Binder design against a clostridial 4'-phosphopantetheinyl transferase superfamily protein

The target, possibly a single domain of that protein: MKLYISDIRGLFDLPGIELLDKSRRNRVYRYRRLEDQARCLTAGLMLRCVFGEDGASCMTESQFGKPILPNGPCFNLSHSGNKVVLLADERSVGVDVEFITPYSQSVAKKVFTAVEQNWLRCQATDEAFFRLWTGKESIMKALGLGFHLPPESFEICPDAGIPNIVGGQSWYLHWLALDHHIICTAAEHPGEPTMPILLSRNELLQK

The starting minibinder: SAERARLIDILTRILREKGIDPFEPPQTPEIRALIFELVAAFGDGDEAAHRRVAETLAEMEGSGIDDADEMVRHFRANN

Modelled complex:
């Protein structure tokens, strides 16, 4: 299992847009906010960097719109704040990154189980909210059900290396805190967190 | 139900056209929660309930609201 991380700072001039396939270029320009454009661009450059031009161009979608490589590894993307992350493995994976901000109690009531809300109340930190949130999101993205799987319909344990049974499968969660962001990885197998692979602007733009 | 699943797929298409993607989202936890509240409001109803949801989805698609987050907030507030 490999985790790749890029930072969007210094990419607001949208460098390397010409290296992306037409579909991704169109998605970049559809976003209204420059930060969203830069995150979408960086995600496309990461896919190209990790899977090659041919791999990235062969991407399609599963039943509910999860991007997949039909003849490549399982993978998942996430971006928030200044970070874009890509997780790749032989088996199904999900990943979520969030910039830590003050959390809303009203959001916590909507998306967490009563047990999770009680745990959050005991921890009482913004990081604790995003630990639960990224844990749930990473499992949801690994299962690939899109908006068909509501976050309040299942429960997670916020401890690493404990199996969470969701969608008839075991999901193992690991967290990484980095530069005011929290990242959660969800995988079908127990394992140590991998050392993240940091991809620089120069590495993303290599032809 | 099959009709509920179909309506969720239509919502997903509308949101993706505005830049909200369930698997590569720029959305915050707040916007994600509002989307799941909209999905919860679909319910499992009779044909008339599904028709009202389909009408709401058509209004979302034709609204002229360019920002996906604004669209989600607007239709959540007015459902």
């Amino acid at each position: 299992m490999k985790l790749y991380i890029s930072d969007i700072r210094g990419l607001f001039d949208l460098p390397g847009i010409e290296l992306l396939d037409k579909s991704r270029r169109n998605r970049v320009y559809r976003y209204r906010r420059l930060e969203d454009q830069a995150r979408c661009l960086t995600a496309g450059l990461m896919l190209r960097c990790v899977f090659g031009e041919d791999g990235a161009s062969c991407m399609t979608e599963s039943q509910f719109g999860k991007p997949i490589l039909p003849n490549g590894p399982c993978f998942n993307l996430s971006h928030s704040g200044n970070k874009v992350v890509l997780l790749a493995d032989e088996r199904s994976v999900g990943v979520d990154v969030e910039f830590i901000t003050p959390y809303s109690q009203s959001v916590a009531k909507k998306v967490f189980t009563a047990v999770e809300q009680n745990w959050l109340r005991c921890q009482a930190t913004d990081e604790a909210f995003f630990r639960l949130w990224t844990g749930k999101e990473s499992i949801m993205k690994a299962l690939g059900l899109g908006f068909h799987l509501p976050p309040e319909s299942f429960e997670i344990c916020p401890d690493a290396g404990i199996p969470n049974i969701v969608g008839g499968q075991s999901w193992y969660l690991h967290w990484l805190a980095l530069d005011h962001h929290i990242i959660c990885t969800a995988a079908e197998h127990p394992g140590e967190p991998t050392m993240p692979i940091l991809l620089s602007r120069n590495e993303l733009l290599q032809k | 139900s099959a009709e509920r699943a179909r309506l969720i797929d239509i919502l997903t298409r509308i949101l993706r056209e505005k830049g909200i993607d369930p698997f590569e989202p720029p959305q915050t936890p707040e916007i994600r929660a509002l989307i799941f509240e909209l999905v919860a409001a679909f319910g499992d109803g009779d044909e008339a309930a599904h028709r009202r949801v389909a009408e709401t989805l058509a209004e979302m698609e034709g609204s002229g609201i360019d920002d996906a987050d604004e669209m989600v907030r607007h239709f959540r507030a007015n459902n």

Every structure and outcome described here came from computational prediction, and none was measured.

Step 1. What Ile35His, in the binder's second helix, did to predicted binding was weaken it greatly. Isoleucine had rested against Phe147 in a target loop, and histidine still touched it. A polar ring was probably a poorer partner for that hydrophobic surface than a branched hydrocarbon. The starting design remained the running best.

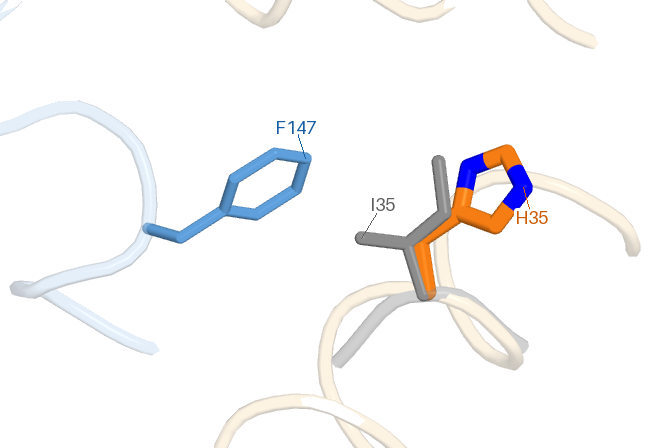
Ile35His beside target Phe147, with the old side chain in gray, the new one in orange and the target in blue. Only one of the repeated predictions is pictured each time, with dashes for its possible hydrogen bonds; the text counts only contacts that most of the models share.

Step 2. Phe36Met and Glu37Met, further along that helix, were predicted to weaken binding to the target sharply. Phenylalanine had lain against the target's Met140, Phe147, Leu149, Pro150 and Pro151, whereas methionine reached only the prolines. At position 37, the salt bridge to target Lys110 gave way to simple packing. Either loss could have mattered, and neither substitution was kept.

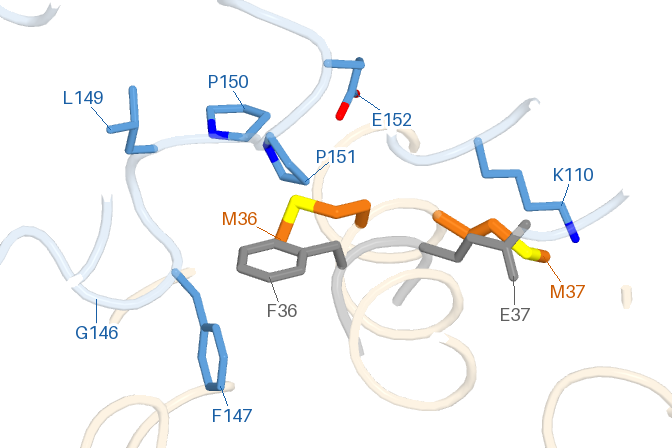
Phe36Met and Glu37Met with target Lys110, Phe147, Leu149, Pro150 and Pro151.

Step 3. The outcome of Phe36Trp for modelled engagement of the target was a loss. Tryptophan touched the same target residues as phenylalanine, while a salt bridge from binder Asp67 to target Arg33 disappeared. The larger ring may have fitted less comfortably, though the contacts did not establish that. Phe36 stayed.

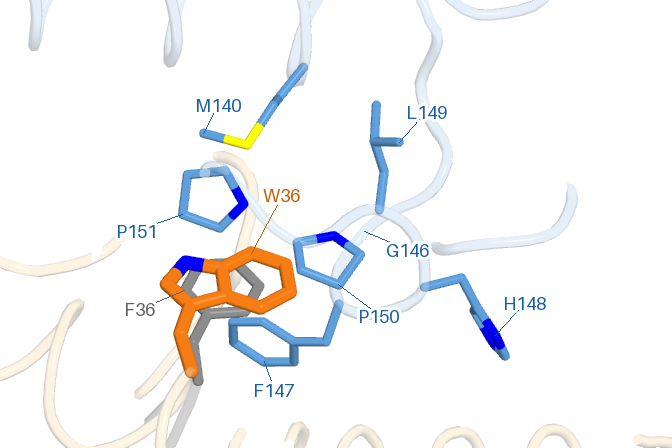
Phe36Trp among target Met140, Phe147, Leu149, Pro150 and Pro151.

Step 4. What Pro22Val and Phe23Tyr, in the loop after the binder's first helix, did to computed binding was weaken it. Valine preserved proline's contacts with target Gly146 and Phe147. Tyrosine kept most of phenylalanine's packing and hydrogen-bonded to the target backbone at Gly144 and Gly146, but binder Thr12 lost touch with Phe147. Perhaps the new bonds did not repay burying a hydroxyl, or the loop needed proline's stiffness. Both substitutions were dropped.

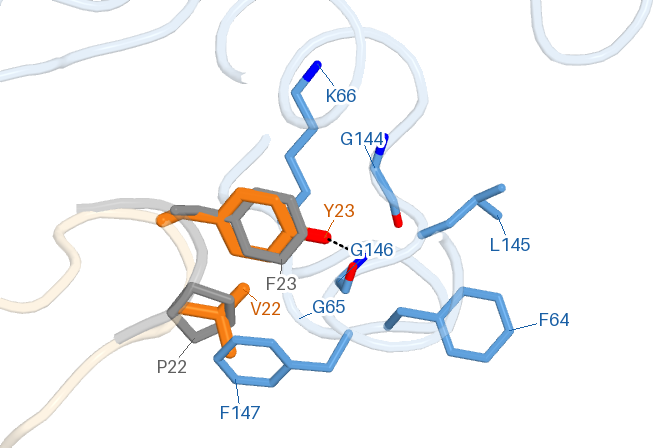
Pro22Val and Phe23Tyr near target Gly65, Lys66, Gly144, Gly146 and Phe147.

Step 5. Pro26Ser and Phe36Tyr in the binder strengthened predicted binding to the target. The loop proline had only grazed the target, whereas serine packed against its Tyr31 and hydrogen-bonded to it. Tyr36 stayed against target Met140, Phe147 and Pro151 and added a hydrogen bond to Glu137. Binder Asp21, Phe23 and Glu24 also gained polar contacts with target Arg27, Asn76 and His79, respectively. Both new hydroxyls had found partners, but the credit could not be divided. This design became the running best.

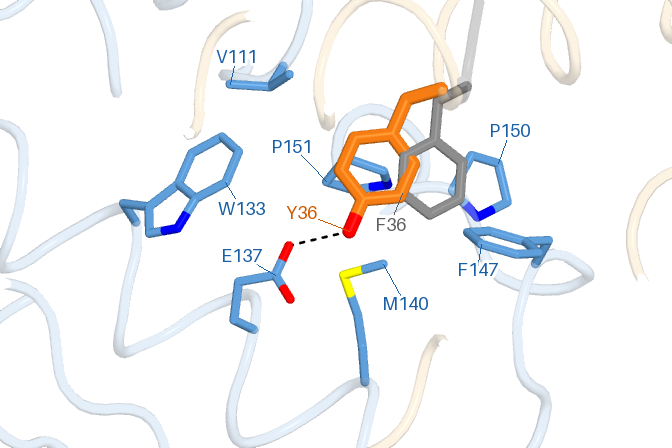
Phe36Tyr with target Trp133, Glu137, Met140, Phe147 and Pro151.

Step 6. For modelled engagement of the target, the outcome of Ile8Leu and Glu30Met was a large loss. In the first helix, leucine touched target Phe147 and His148 as isoleucine had. In the second, methionine packed on target Val107, which glutamate had only brushed. Binder Asp21 lost its salt bridge and Ser26 its packing on target Tyr31, so the extra hydrophobic contact may have come at the loop's expense. The pair was discarded.

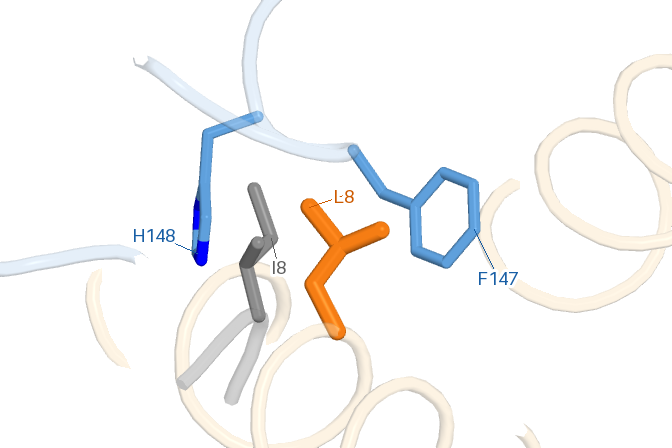
Ile8Leu beside target Phe147 and His148.

Step 7. What Arg16Lys did to predicted binding was leave it about as it was. From the binder's first helix, lysine formed the same salt bridge as arginine with Glu61 on a target strand. Positive charge, in either form, appeared sufficient here. With no clear gain, the running best kept Arg16.

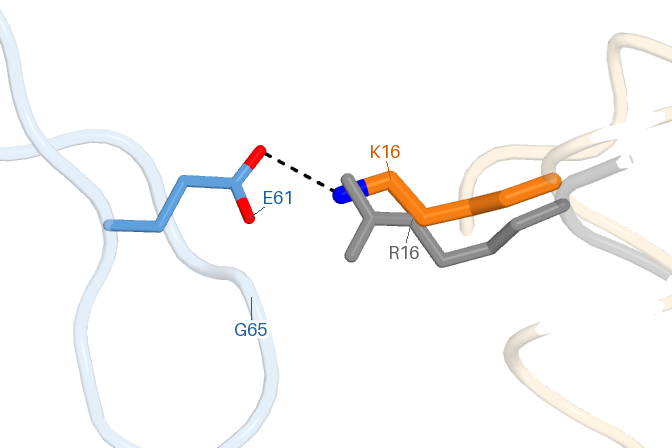
Arg16Lys with target Glu61 and Gly65.

Step 8. Tyr36His in the binder left computed binding to the target essentially unchanged. Histidine retained contact with target Phe147 and Pro151 but gave up Met140 and the hydrogen bond to Glu137. Binder Asp21 lost its salt bridge too. This suggested that neither polar link was indispensable, and that a modest ring against Phe147 and Pro151 could suffice. Tyr36 was retained.

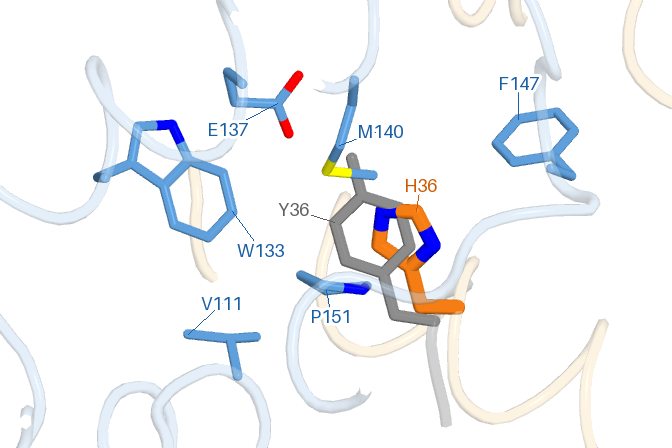
Tyr36His with target Glu137, Met140, Phe147 and Pro151.

Step 9. The outcome of Ala5Asp and Tyr36Glu for predicted engagement of the target was a loss. Aspartate, early in the first helix, packed on target His148, which alanine had scarcely reached. Glu36 lost tyrosine's contacts with target Glu137, Met140 and Phe147, and lay against Pro150 and Pro151, close to the like charge of Glu152. Repulsion and the missing ring were plausible causes, although Asp5 could not be excluded. Neither was carried forward.

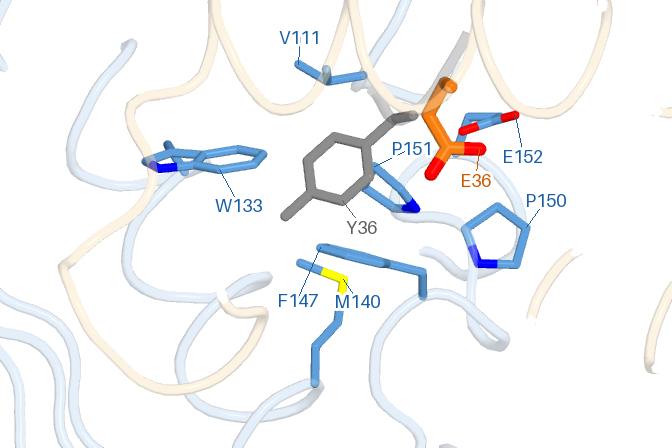
Tyr36Glu near target Phe147, Pro150, Pro151 and Glu152.

Step 10. What Asp21Ala did to modelled binding was weaken it severely. The loop aspartate had paired with target Arg27, while alanine made no lasting contact. The binder shifted, losing the hydrogen bonds from its Phe23 to target Asn76 and its Tyr36 to target Glu137. Because the salt bridge had vanished harmlessly in step 8, aspartate may have mattered more for shaping the loop. It stayed in the running best.

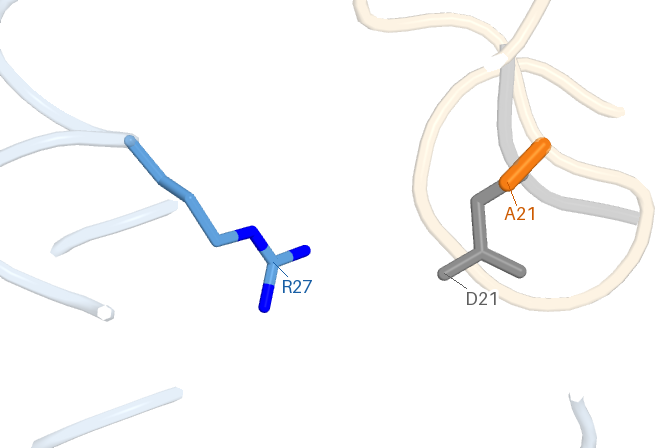
Asp21Ala beside target Arg27.

Step 11. Phe23His in the binder was predicted to weaken binding to the target greatly. Phenylalanine had nestled between the target's Gly65, Lys66 and Pro67 on one side and Lys141, Gly144 and Gly146 on the other. Histidine hydrogen-bonded to the backbone of target Phe64 but lost Pro67, Lys141, Gly146 and the backbone link to Asn76. This glycine-lined site seemed to prefer a nonpolar ring, consistent with step 4. Phe23 was kept.

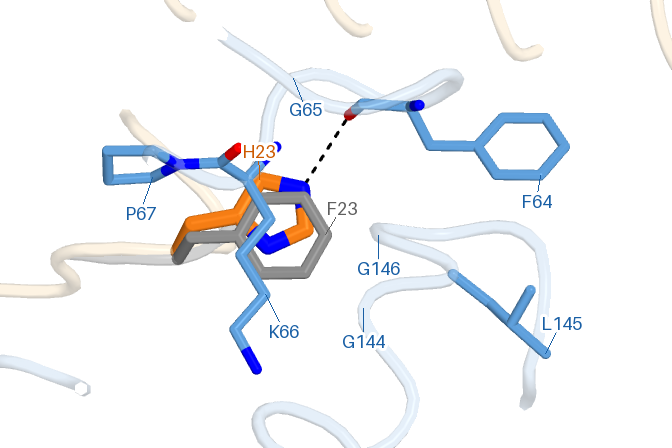
Phe23His among target Phe64, Gly65, Lys66, Pro67, Gly144 and Gly146.

Step 12. The outcome of Glu17Asp and Glu24Asp for computed engagement of the target was a heavy loss. Binder Glu17, in the first helix, had made a backbone hydrogen bond to target Arg30, and aspartate made no stable contact. Binder Glu24, in the loop, had bridged to target Arg24 and Arg27 and bonded to His79; aspartate instead bonded to Tyr31. The charges were unchanged, so shorter reach was a likely cause, though the positions were not tested separately. Both glutamates remained.

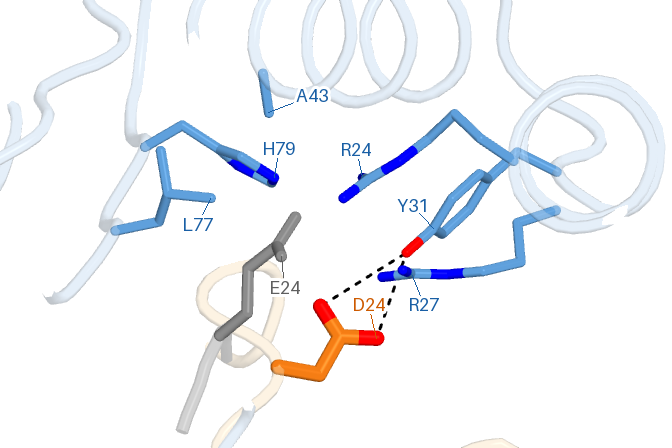
Glu24Asp with target Arg24, Arg27, Tyr31 and His79.

Step 13. What Glu30Asn did to predicted binding was weaken it. Both side chains only skimmed target Val107, so the local contacts did not explain the result. The binder shifted, however, and its Asp21, Ser26 and Tyr36 each lost an interaction. Glutamate may have helped indirectly, through its charge or by steadying the second helix, and it was kept.

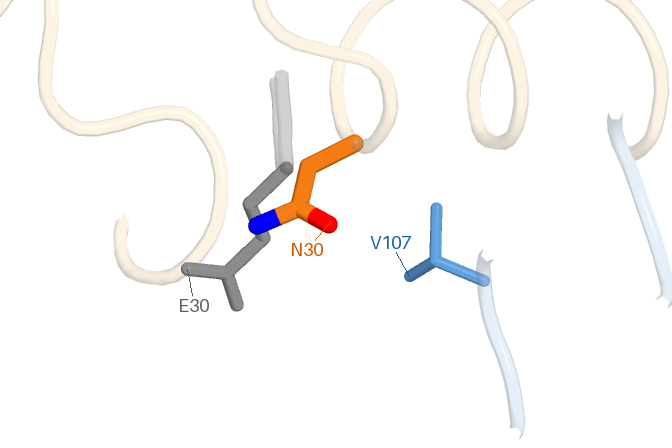
Glu30Asn beside target Val107.

Step 14. Ile8Ala and Pro25Val in the binder weakened modelled binding to the target substantially. Alanine still touched target Phe147 and His148, but had less surface to offer. Valine packed on target His79, which proline had hardly met, while binder Pro22, Phe23 and Ser26 lost packing on target Gly146, Lys141 and Tyr31, respectively. Thinner hydrophobic cover or a rearranged loop could have been responsible. The running best was unchanged.

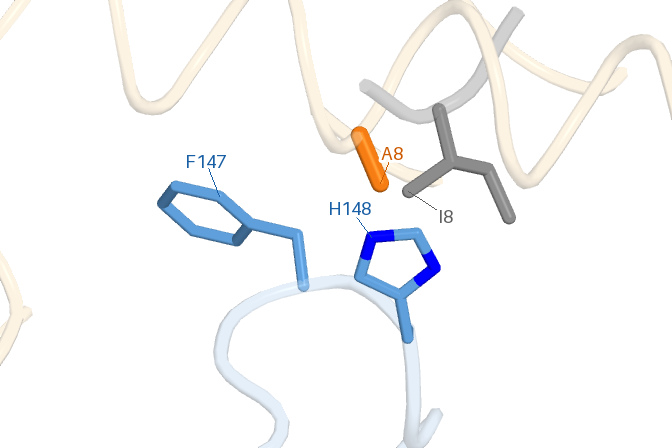
Ile8Ala beside target Phe147 and His148.

Step 15. The outcome of the binder substitution Glu61Pro for predicted engagement of the target was a large improvement. Neither residue at this loop position made steady contact with the target, and the interface even lost binder Asp21's salt bridge and Ala33's packing on target Val107. The contacts therefore did not explain the gain. Proline restricts the backbone and may have steadied the binder's fold. This design became the running best.

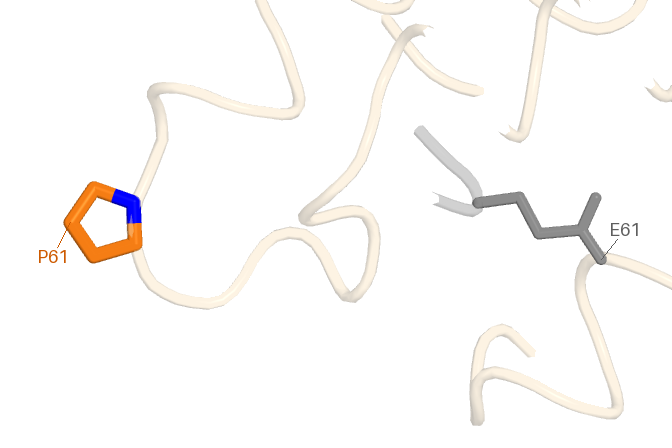
Glu61Pro, with the old binder laid onto the new pose and no target residue near enough to be drawn.

The best design overall carried Pro26Ser, Phe36Tyr and Glu61Pro. It was predicted to bind far better than the starting design, with a confidently modelled interface.

Its sequence: SAERARLIDILTRILREKGIDPFEPSQTPEIRALIYELVAAFGDGDEAAHRRVAETLAEMPGSGIDDADEMVRHFRANN

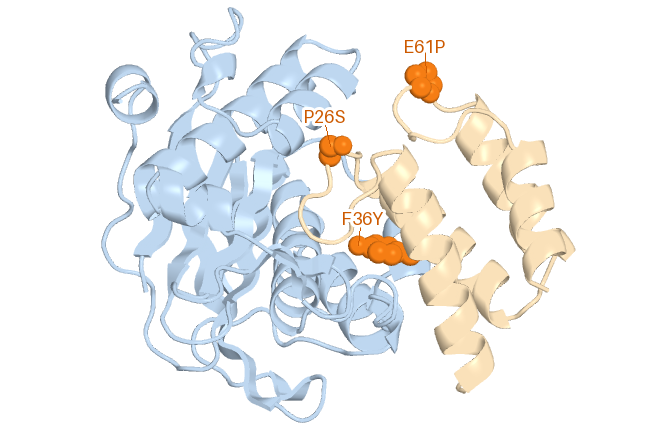
The final complex, with the target in pale blue, the binder in pale orange and the side chains that differ from the start as orange spheres.

What, then, did the predictions favor against this target? First came largely nonpolar cover for target Phe147, supplied by binder Ile8, Thr12, Leu15, Pro22, Ile35, Tyr36 and Val39. Position 36 did best with a modest ring, tyrosine or histidine, and position 23 with phenylalanine in the glycine-lined site. Binder Pro29 and Arg32 covered target Trp133.

Around that core, the predictions favored complementary polar groups. On the binder, these were glutamate at 24 for the target's Arg24, Arg27 and His79, a positive charge at 16 for its Glu61, Arg32 for its Glu98 and Glu137, and Glu37 for its Lys110. Ser26 met target Tyr31, and that packing disappeared in every later design that fared worse, whether as cause or symptom. Binder Asp21, Glu30 and Pro61 were also preferred, despite little or no lasting contact.

The predictions argued against histidine at binder positions 23 and 35 and tryptophan at 36. Less certainly, since these came in paired substitutions, they disfavored methionine or an acid at 36, shorter acids at 17 and 24, and replacing Ile8, Pro22 or Pro25. New contacts often accompanied weaker predicted binding, so an added contact was worth trusting only when the rest of the interface held its place.